The target is an addiction module antidote protein of the HigA family, from Sphingobacteriaceae. Its binding site combines helices bearing aromatic and acidic side chains with loops that offer hydrophobic residues and exposed backbone.

Target sequence: MNVVKDRYGNDLKIKAFHVGEYLREEIEARGLIKKVVAEKIGILPTHLSEILNGKRSLSVKTAVKLEDVLDGISADYWLSLQMQFDIQETKQELALTE

Starting design, a 76-residue helical minibinder: SGRMPPEDRELLRQFFKNNPELLAMVKGEQSDAEKILMFLEIYSEVFGVSRKEFRRQVKEGELSLDELVEVALEAQ

Backbone model:
Amino acid sequence: MNVVKDRYGNDLKIKAFHVGEYLREEIEARGLIKKVVAEKIGILPTHLSEILNGKRSLSVKTAVKLEDVLDGISADYWLSLQMQFDIQETKQELALTE
Amino acid sequence: SGRMPPEDRELLRQFFKNNPELLAMVKGEQSDAEKILMFLEIYSEVFGVSRKEFRRQVKEGELSLDELVEVALEAQ
């Protein structure tokens, strides 16, 4: 019964974000240039931009290639973040369907 | 060496109890980069600390990533 509340008495619950939000934050925190990242992982800069803006999913192949650029974060971890978002979105979508 | 005040530990623990799906992302063997990525948004939401300030606190030893993981595991 000990729940964290916001100022209005609602349970505080972090919304899962598209994997692109996490990826953009990491690229910026490491001081990397998006175009250079795209070139190193072998995708078009526009494809990377679509991932970062939540318009395109992160593929397994791309997640594996990101290990070479974003040292310390496994492909498995990136895909787990995406899975949590996809589950959240699906549950919300199903709750709205009648 | 960072130590979280008991009140803050309890708030974070309660947060994970209310958000058990996030516990699936807590692993025993994670890199510091993965721990940072996991806790970046959580710490911001629970305590109102900016993402930049969170990273600074971790880098300078004011906040322990291992303690954050410990609190999450205690909530299981």
């Amino acid at each position: 019964m000990n729940v964290v509340k916001d100022r209005y008495g609602n349970d505080l619950k972090i919304k899962a974000f598209h994997v692109g939000e996490y990826l953009r934050e990491e690229i910026e925190a490491r001081g990397l240039i998006k175009k250079v990242v795209a070139e190193k992982i072998g995708i078009l800069p526009t494809h990377l931009s679509e991932i970062l803006n939540g318009k395109r999913s992160l593929s397994v192949k791309t997640a594996v290639k990101l290990e070479d650029v974003l040292d310390g974060i496994s492909a498995d971890y990136w895909l787990s973040l995406q899975m949590q978002f996809d589950i959240q979105e699906t549950k919300q979508e199903l709750a709205l369907t009648e | 060496s960072g130590r979280m005040p008991p009140e803050d530990r309890e708030l974070l623990r309660q947060f994970f109890k209310n958000n058990p799906e996030l516990l699936a992302m807590v692993k025993g063997e994670q890199s510091d980069a993965e721990k940072i990525l996991m806790f970046l948004e959580i710490y911001s939401e629970v305590f109102g600390v900016s993402r930049k300030e969170f990273r600074r606190q971790v880098k300078e030893g004011e906040l322990s990533l291992d303690e954050l993981v410990e609190v999450a595991l205690e909530a299981q």

All structures and outcomes here are computed, not measured.

## Mutant 1

Q: Binder loop residue Ser31 touches target Gly72 and hydrogen-bonds to its backbone. What does changing serine 31 to leucine do?

A: It is expected to hurt, so serine stays. No reliable pose emerges, but leucine lacks a hydroxyl, and losing that hydrogen bond is the likely cost.

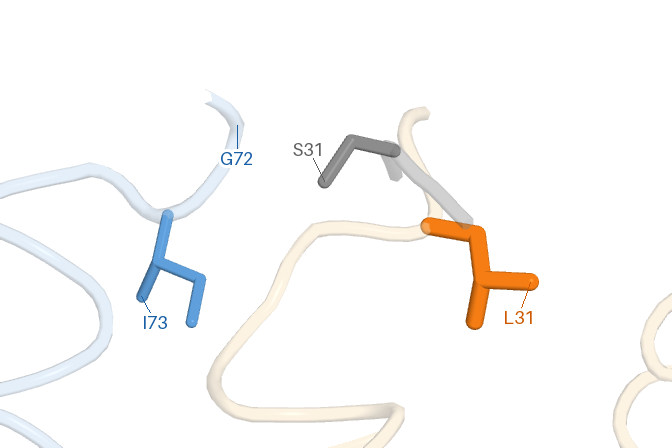
Serine 31 to leucine, overlaid on the earlier pose, with the old side chain gray, the new one orange, and target Gly72 and Ile73 blue. Only one of the repeated predictions is pictured each time, with dashes for its possible hydrogen bonds; a bond that most other predictions lack is treated as absent in the text.

## Mutant 2

Q: The binder's Glu10, in helix 1, has no stable target contact, while Leu40, in helix 3, rests against target Glu25. How do glutamate 10 to leucine and leucine 40 to arginine fare together?

A: The pair is predicted to bind worse and is dropped. The binder cannot be placed with confidence, and neither edit can be blamed alone.

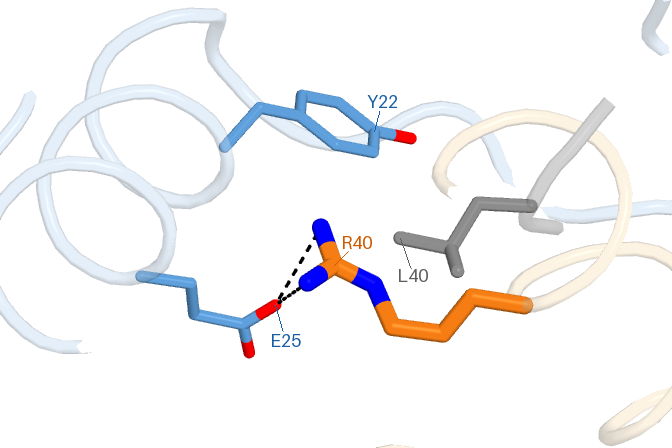
Leucine 40 to arginine, beside target Tyr22 and Glu25.

## Mutant 3

Q: Binder Gln14, in helix 1, grazes target Val4. Glu34, in helix 3, touches target Ile73 and Tyr77 and hydrogen-bonds with Ser74 and Tyr77. What follows from glutamine 14 to phenylalanine plus glutamate 34 to glutamine?

A: The mutant comes out behind in the prediction, without a dependable pose, and is discarded. A neutral amide may hold target Ser74 less well than a carboxylate, though the phenylalanine could also be responsible.

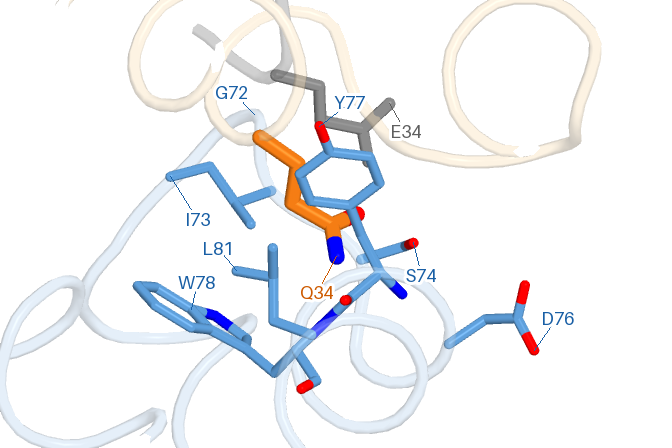
Glutamate 34 to glutamine, overlaid on the earlier pose near target Ile73, Ser74 and Tyr77.

## Mutant 4

Q: Ile42, in binder helix 3, makes no lasting contact with the target. What is the effect of isoleucine 42 to valine?

A: Predicted binding is about the same, and isoleucine stays. Valine also has no regular partner, so trimming one carbon probably matters little in this pose.

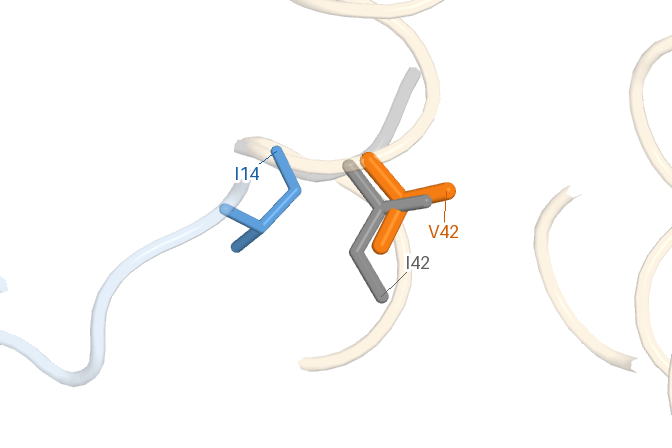
Isoleucine 42 to valine, with target Ile14.

## Mutant 5

Q: Binder Leu40 lies against target Glu25. How does leucine 40 to methionine compare?

A: It is roughly level in the prediction and is not adopted. Methionine meets the same glutamate, suggesting that either nonpolar side chain can serve.

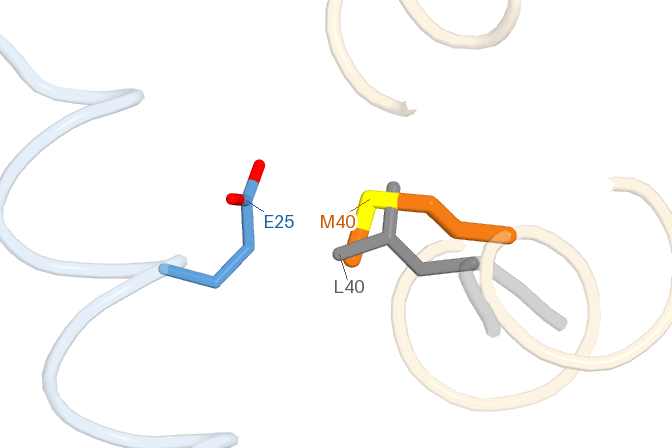
Leucine 40 to methionine, beside target Glu25.

## Mutant 6

Q: Binder Asn18, in helix 1, brushes target Asn2 and Val4, and Glu45, in helix 3, contacts target Ile14. What do asparagine 18 to methionine and glutamate 45 to glutamine do?

A: Together they are predicted to improve binding, giving the best design so far. Met18 touches target Asp11 and makes a backbone hydrogen bond to Lys13. Gln45 keeps target Ile14, adds Lys15 and hydrogen-bonds to its backbone. Both may help secure this loop, but their shares cannot be separated.

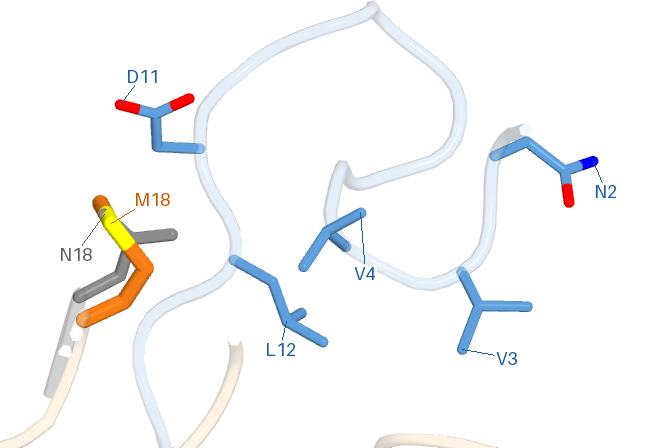
Asparagine 18 to methionine, near target Asn2, Val4 and Asp11.

## Mutant 7

Q: Phe47, in binder helix 3, has no consistent target partner. What happens with phenylalanine 47 to glutamine?

A: It is predicted to impair binding and is rejected, although Gln47 hydrogen-bonds to target Arg7. Elsewhere, contacts are both gained and lost, offering no clear explanation. The ring may support the binder's own fold.

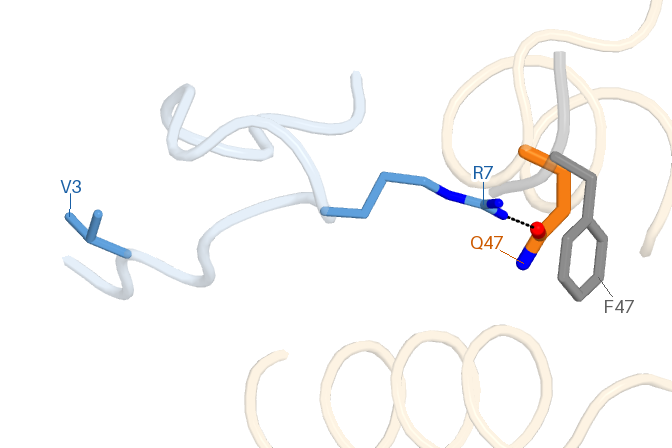
Phenylalanine 47 to glutamine, with target Val3 and Arg7.

## Mutant 8

Q: Binder Pro20, in helix 2, scarcely reaches target Lys13. Leu37, in helix 3, sits among target Tyr22, Ile73, Tyr77 and Trp78. How do proline 20 to aspartate and leucine 37 to glutamate fare?

A: They are predicted to bind far worse, with no trustworthy pose, and neither is kept. Burying a charge in a hydrophobic pocket is the likeliest cause, though the proline edit may contribute.

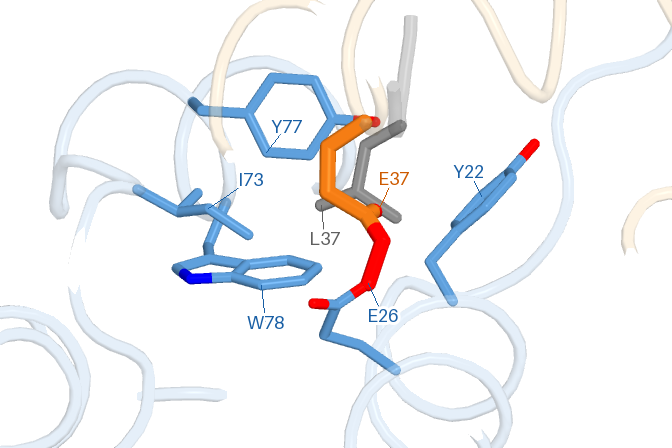
Leucine 37 to glutamate, among target Tyr22, Ile73, Tyr77 and Trp78.

## Mutant 9

Q: Phe15, in binder helix 1, leans on target Leu12 and Ile14. What does phenylalanine 15 to valine do?

A: It comes out ahead in the prediction and is carried forward. Val15 retains target Ile14 and trades Leu12 for Val4, while binder Met25 gains target Ser80. A smaller hydrophobic group may let the surfaces settle together more easily.

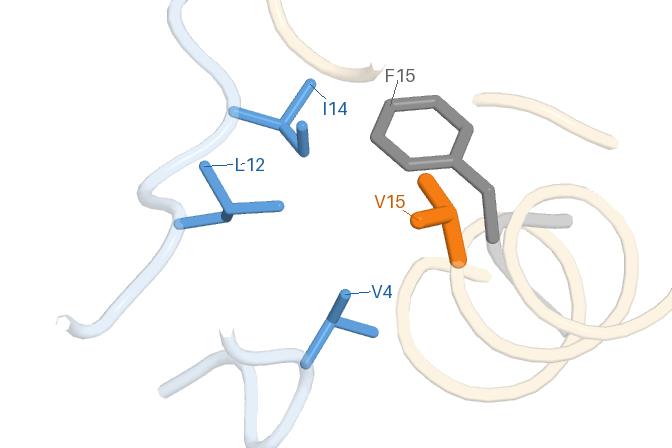
Phenylalanine 15 to valine, near target Val4, Leu12 and Ile14.

## Mutant 10

Q: Arg51, in binder helix 4, contacts target Glu25. What follows from arginine 51 to proline?

A: The edit is expected to help and joins the best design so far. The pose shifts, setting Pro51 against target Phe17, Glu21 and Tyr22. Its compact ring probably suits this aromatic patch, and proline is often tolerated at the start of a helix, as here.

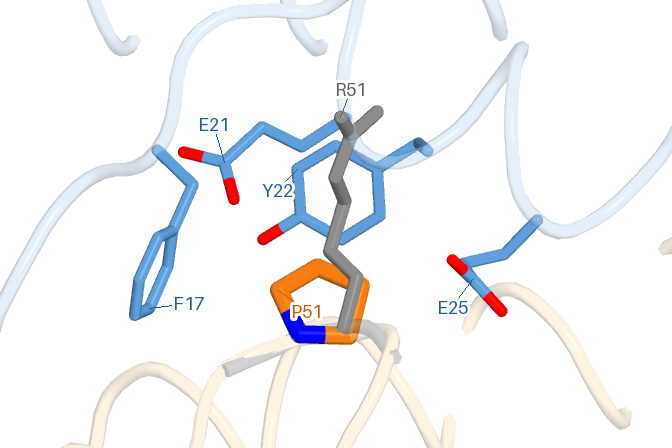
Arginine 51 to proline, with the old binder overlaid on the new pose by target Phe17, Glu21, Tyr22 and Glu25.

## Mutant 11

Q: Glu41, in binder helix 3, now touches target Tyr22 and Leu81 and hydrogen-bonds to Tyr77. How does glutamate 41 to serine compare?

A: It is predicted to bind better and is kept. Ser41 preserves the Tyr22 contact and the Tyr77 bond, and binder Met38 now reaches target Tyr77 too. Serine plausibly supplies the bond without crowding a charge against a largely nonpolar surface.

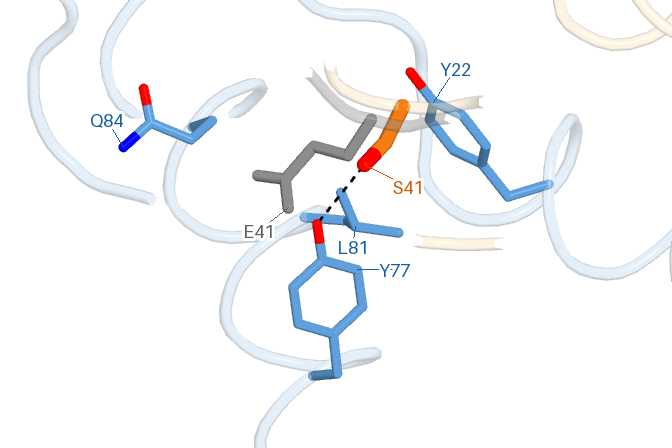
Glutamate 41 to serine, near target Tyr22, Tyr77 and Leu81.

## Mutant 12

Q: Binder Pro51 rests on target Phe17, Glu21 and Tyr22. What is the effect of proline 51 to alanine?

A: The mutant falls far behind in the prediction, so proline stays. The binder shifts, and Ala51 touches only target Glu25. A methyl group apparently cannot replace the ring's shape or rigidity.

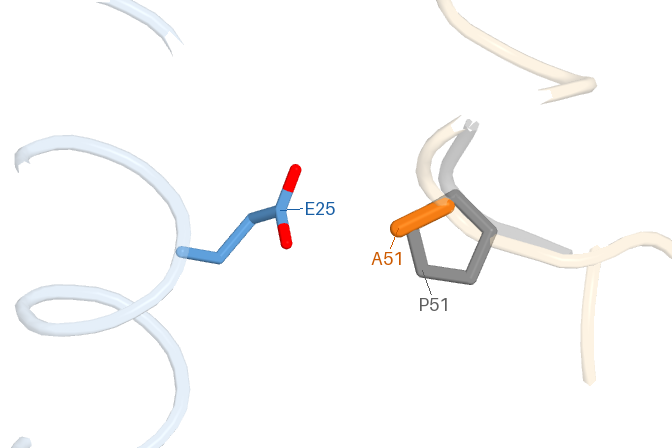
Proline 51 to alanine, with the old binder overlaid on the new pose by target Glu25.

## Mutant 13

Q: Binder Leu40 and Ser41 both touch target Tyr22, and Ser41 hydrogen-bonds to target Tyr77. What do leucine 40 to alanine and serine 41 to aspartate do?

A: They are expected to hurt and are dropped. Ala40 still meets Tyr22, but Asp41 loses the Tyr77 bond and contacts target Met1 and Leu81 instead. An acid may again be unwelcome here, though shrinking position 40 could matter too.

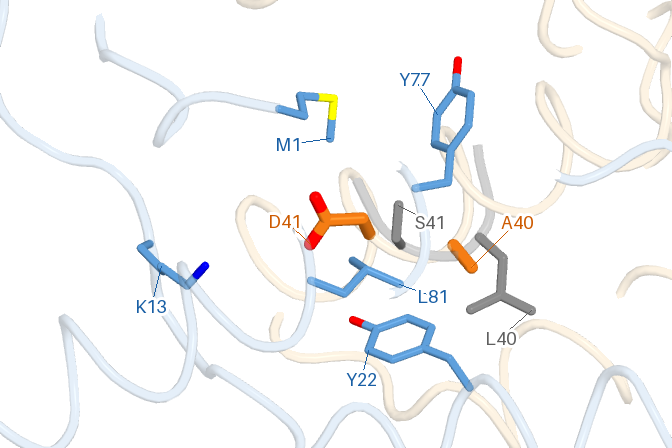
Leucine 40 to alanine and serine 41 to aspartate, near target Met1, Tyr22, Tyr77 and Leu81.

## Mutant 14

Q: Binder Leu37 is surrounded by target Tyr22, Ile73, Tyr77, Trp78 and Leu81. What happens with leucine 37 to phenylalanine?

A: Predicted binding is much worse, and leucine remains. Phe37 keeps most partners, exchanging target Leu81 for Glu26, but binder Ser31 loses its hold on target Gly72. The ring may be too bulky to fit without disturbing nearby contacts.

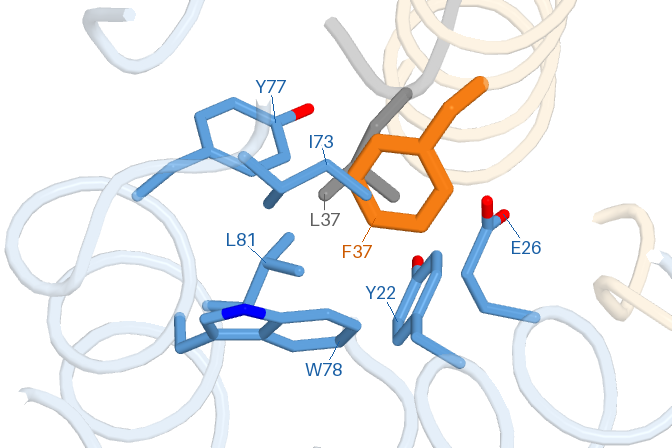
Leucine 37 to phenylalanine, among target Tyr22, Glu26, Ile73, Tyr77, Trp78 and Leu81.

## Mutant 15

Q: With binder Pro51 against target Phe17, Glu21 and Tyr22, how does proline 51 to isoleucine fare?

A: It is predicted to impair binding severely and is rejected. In a shifted pose, Ile51 reaches only target Glu25, and binder Ser41 loses its bond to target Tyr77. Hydrophobic bulk seems no substitute for proline's geometry.

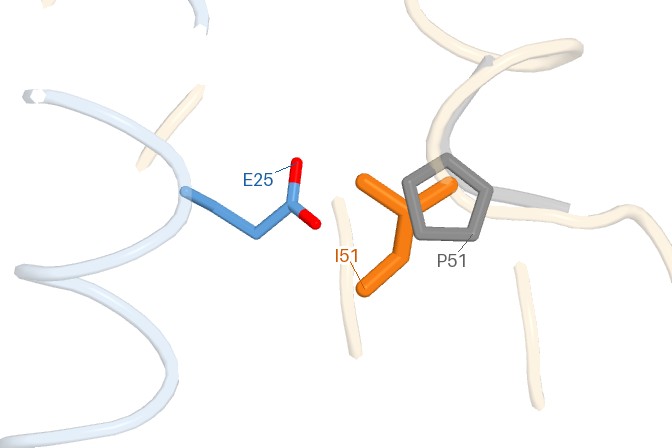
Proline 51 to isoleucine, with the old binder overlaid on the new pose by target Glu25.

## Mutant 16

Q: Binder Met25, in helix 2, touches target Tyr77, while Pro51 meets target Phe17, Glu21 and Tyr22. What follows from methionine 25 to leucine plus proline 51 to phenylalanine?

A: The pair comes out behind in the prediction and is not kept. The pose moves: Leu25 spans target Tyr77, Ser80, Leu81 and Gln84, and Phe51 contacts target Phe17 and Glu25. Losing proline is the probable cost, and the leucine's own effect is unknown.

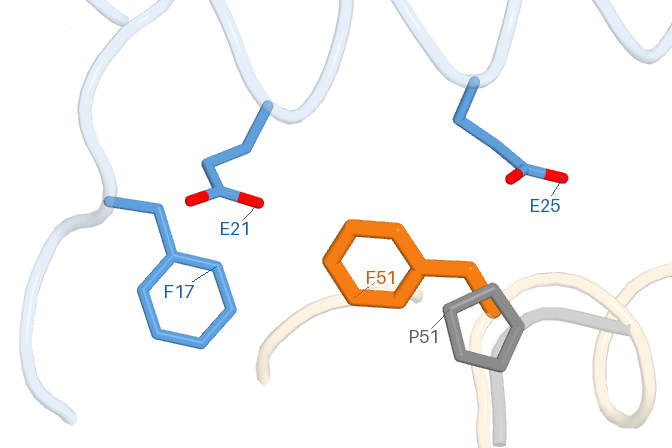
Proline 51 to phenylalanine, with the old binder overlaid on the new pose by target Phe17, Glu21 and Glu25.

## Mutant 17

Q: Met38, in binder helix 3, lies against target Tyr77. What does methionine 38 to histidine do?

A: It is predicted to bind far worse, so methionine stays. His38 still touches Tyr77, but binder Glu34 loses its bond to the backbone of target Ser74, and nearby packing loosens. A rigid, polar ring may fit less well than a flexible, nonpolar chain.

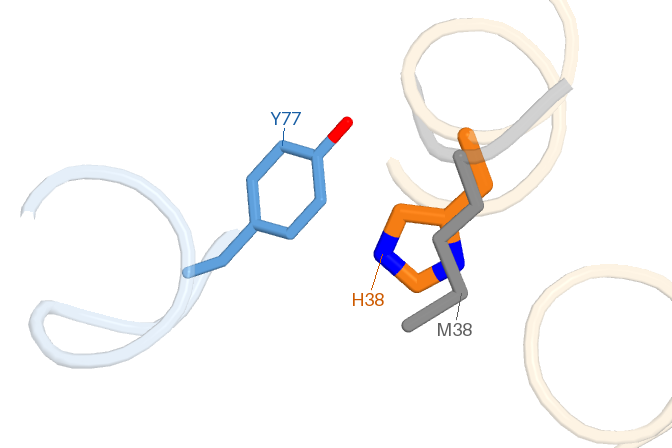
Methionine 38 to histidine, beside target Tyr77.

## The overall best design

Mutant 11 ranks highest and is predicted to bind far better than the start, with a confidently modelled interface. It carries phenylalanine 15 to valine, asparagine 18 to methionine, glutamate 41 to serine, glutamate 45 to glutamine and arginine 51 to proline.

Final sequence: SGRMPPEDRELLRQVFKMNPELLAMVKGEQSDAEKILMFLSIYSQVFGVSPKEFRRQVKEGELSLDELVEVALEAQ

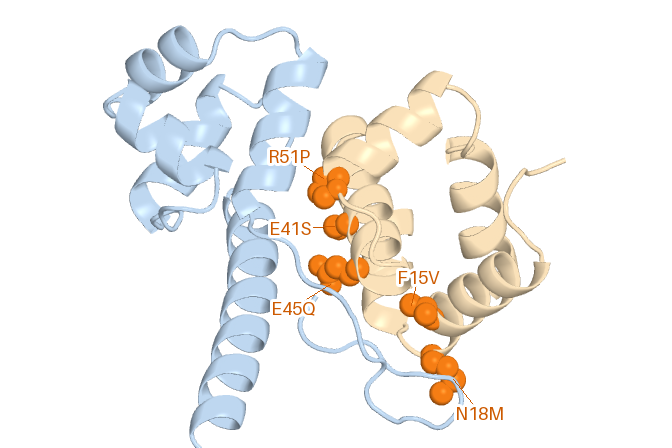
The final complex, with the target pale blue, the binder pale orange and side chains that differ from the start as orange spheres.

## What this target wants

The predictions favor an interface built on binder helix 3: leucine at 37 in the pocket around target Tyr22, Tyr77 and Trp78, flexible methionine at 38, and small, neutral serine at 41 bonding to target Tyr77. On one side, binder Ser31 and Glu34 hydrogen-bond to target Gly72 and Ser74. On the other, proline at 51 meets target Phe17 and Tyr22 and outranks every alternative tried. Along the target's N-terminal stretch, the predictions prefer compact valine at 15 and the pairing of methionine at 18 with glutamine at 45.

They disfavor phenylalanine at 37, histidine at 38, leucine at 31, glutamine at 47 and the loss of proline at 51. Acids at 37 and 41 also look unfavorable, although that evidence comes partly from paired edits.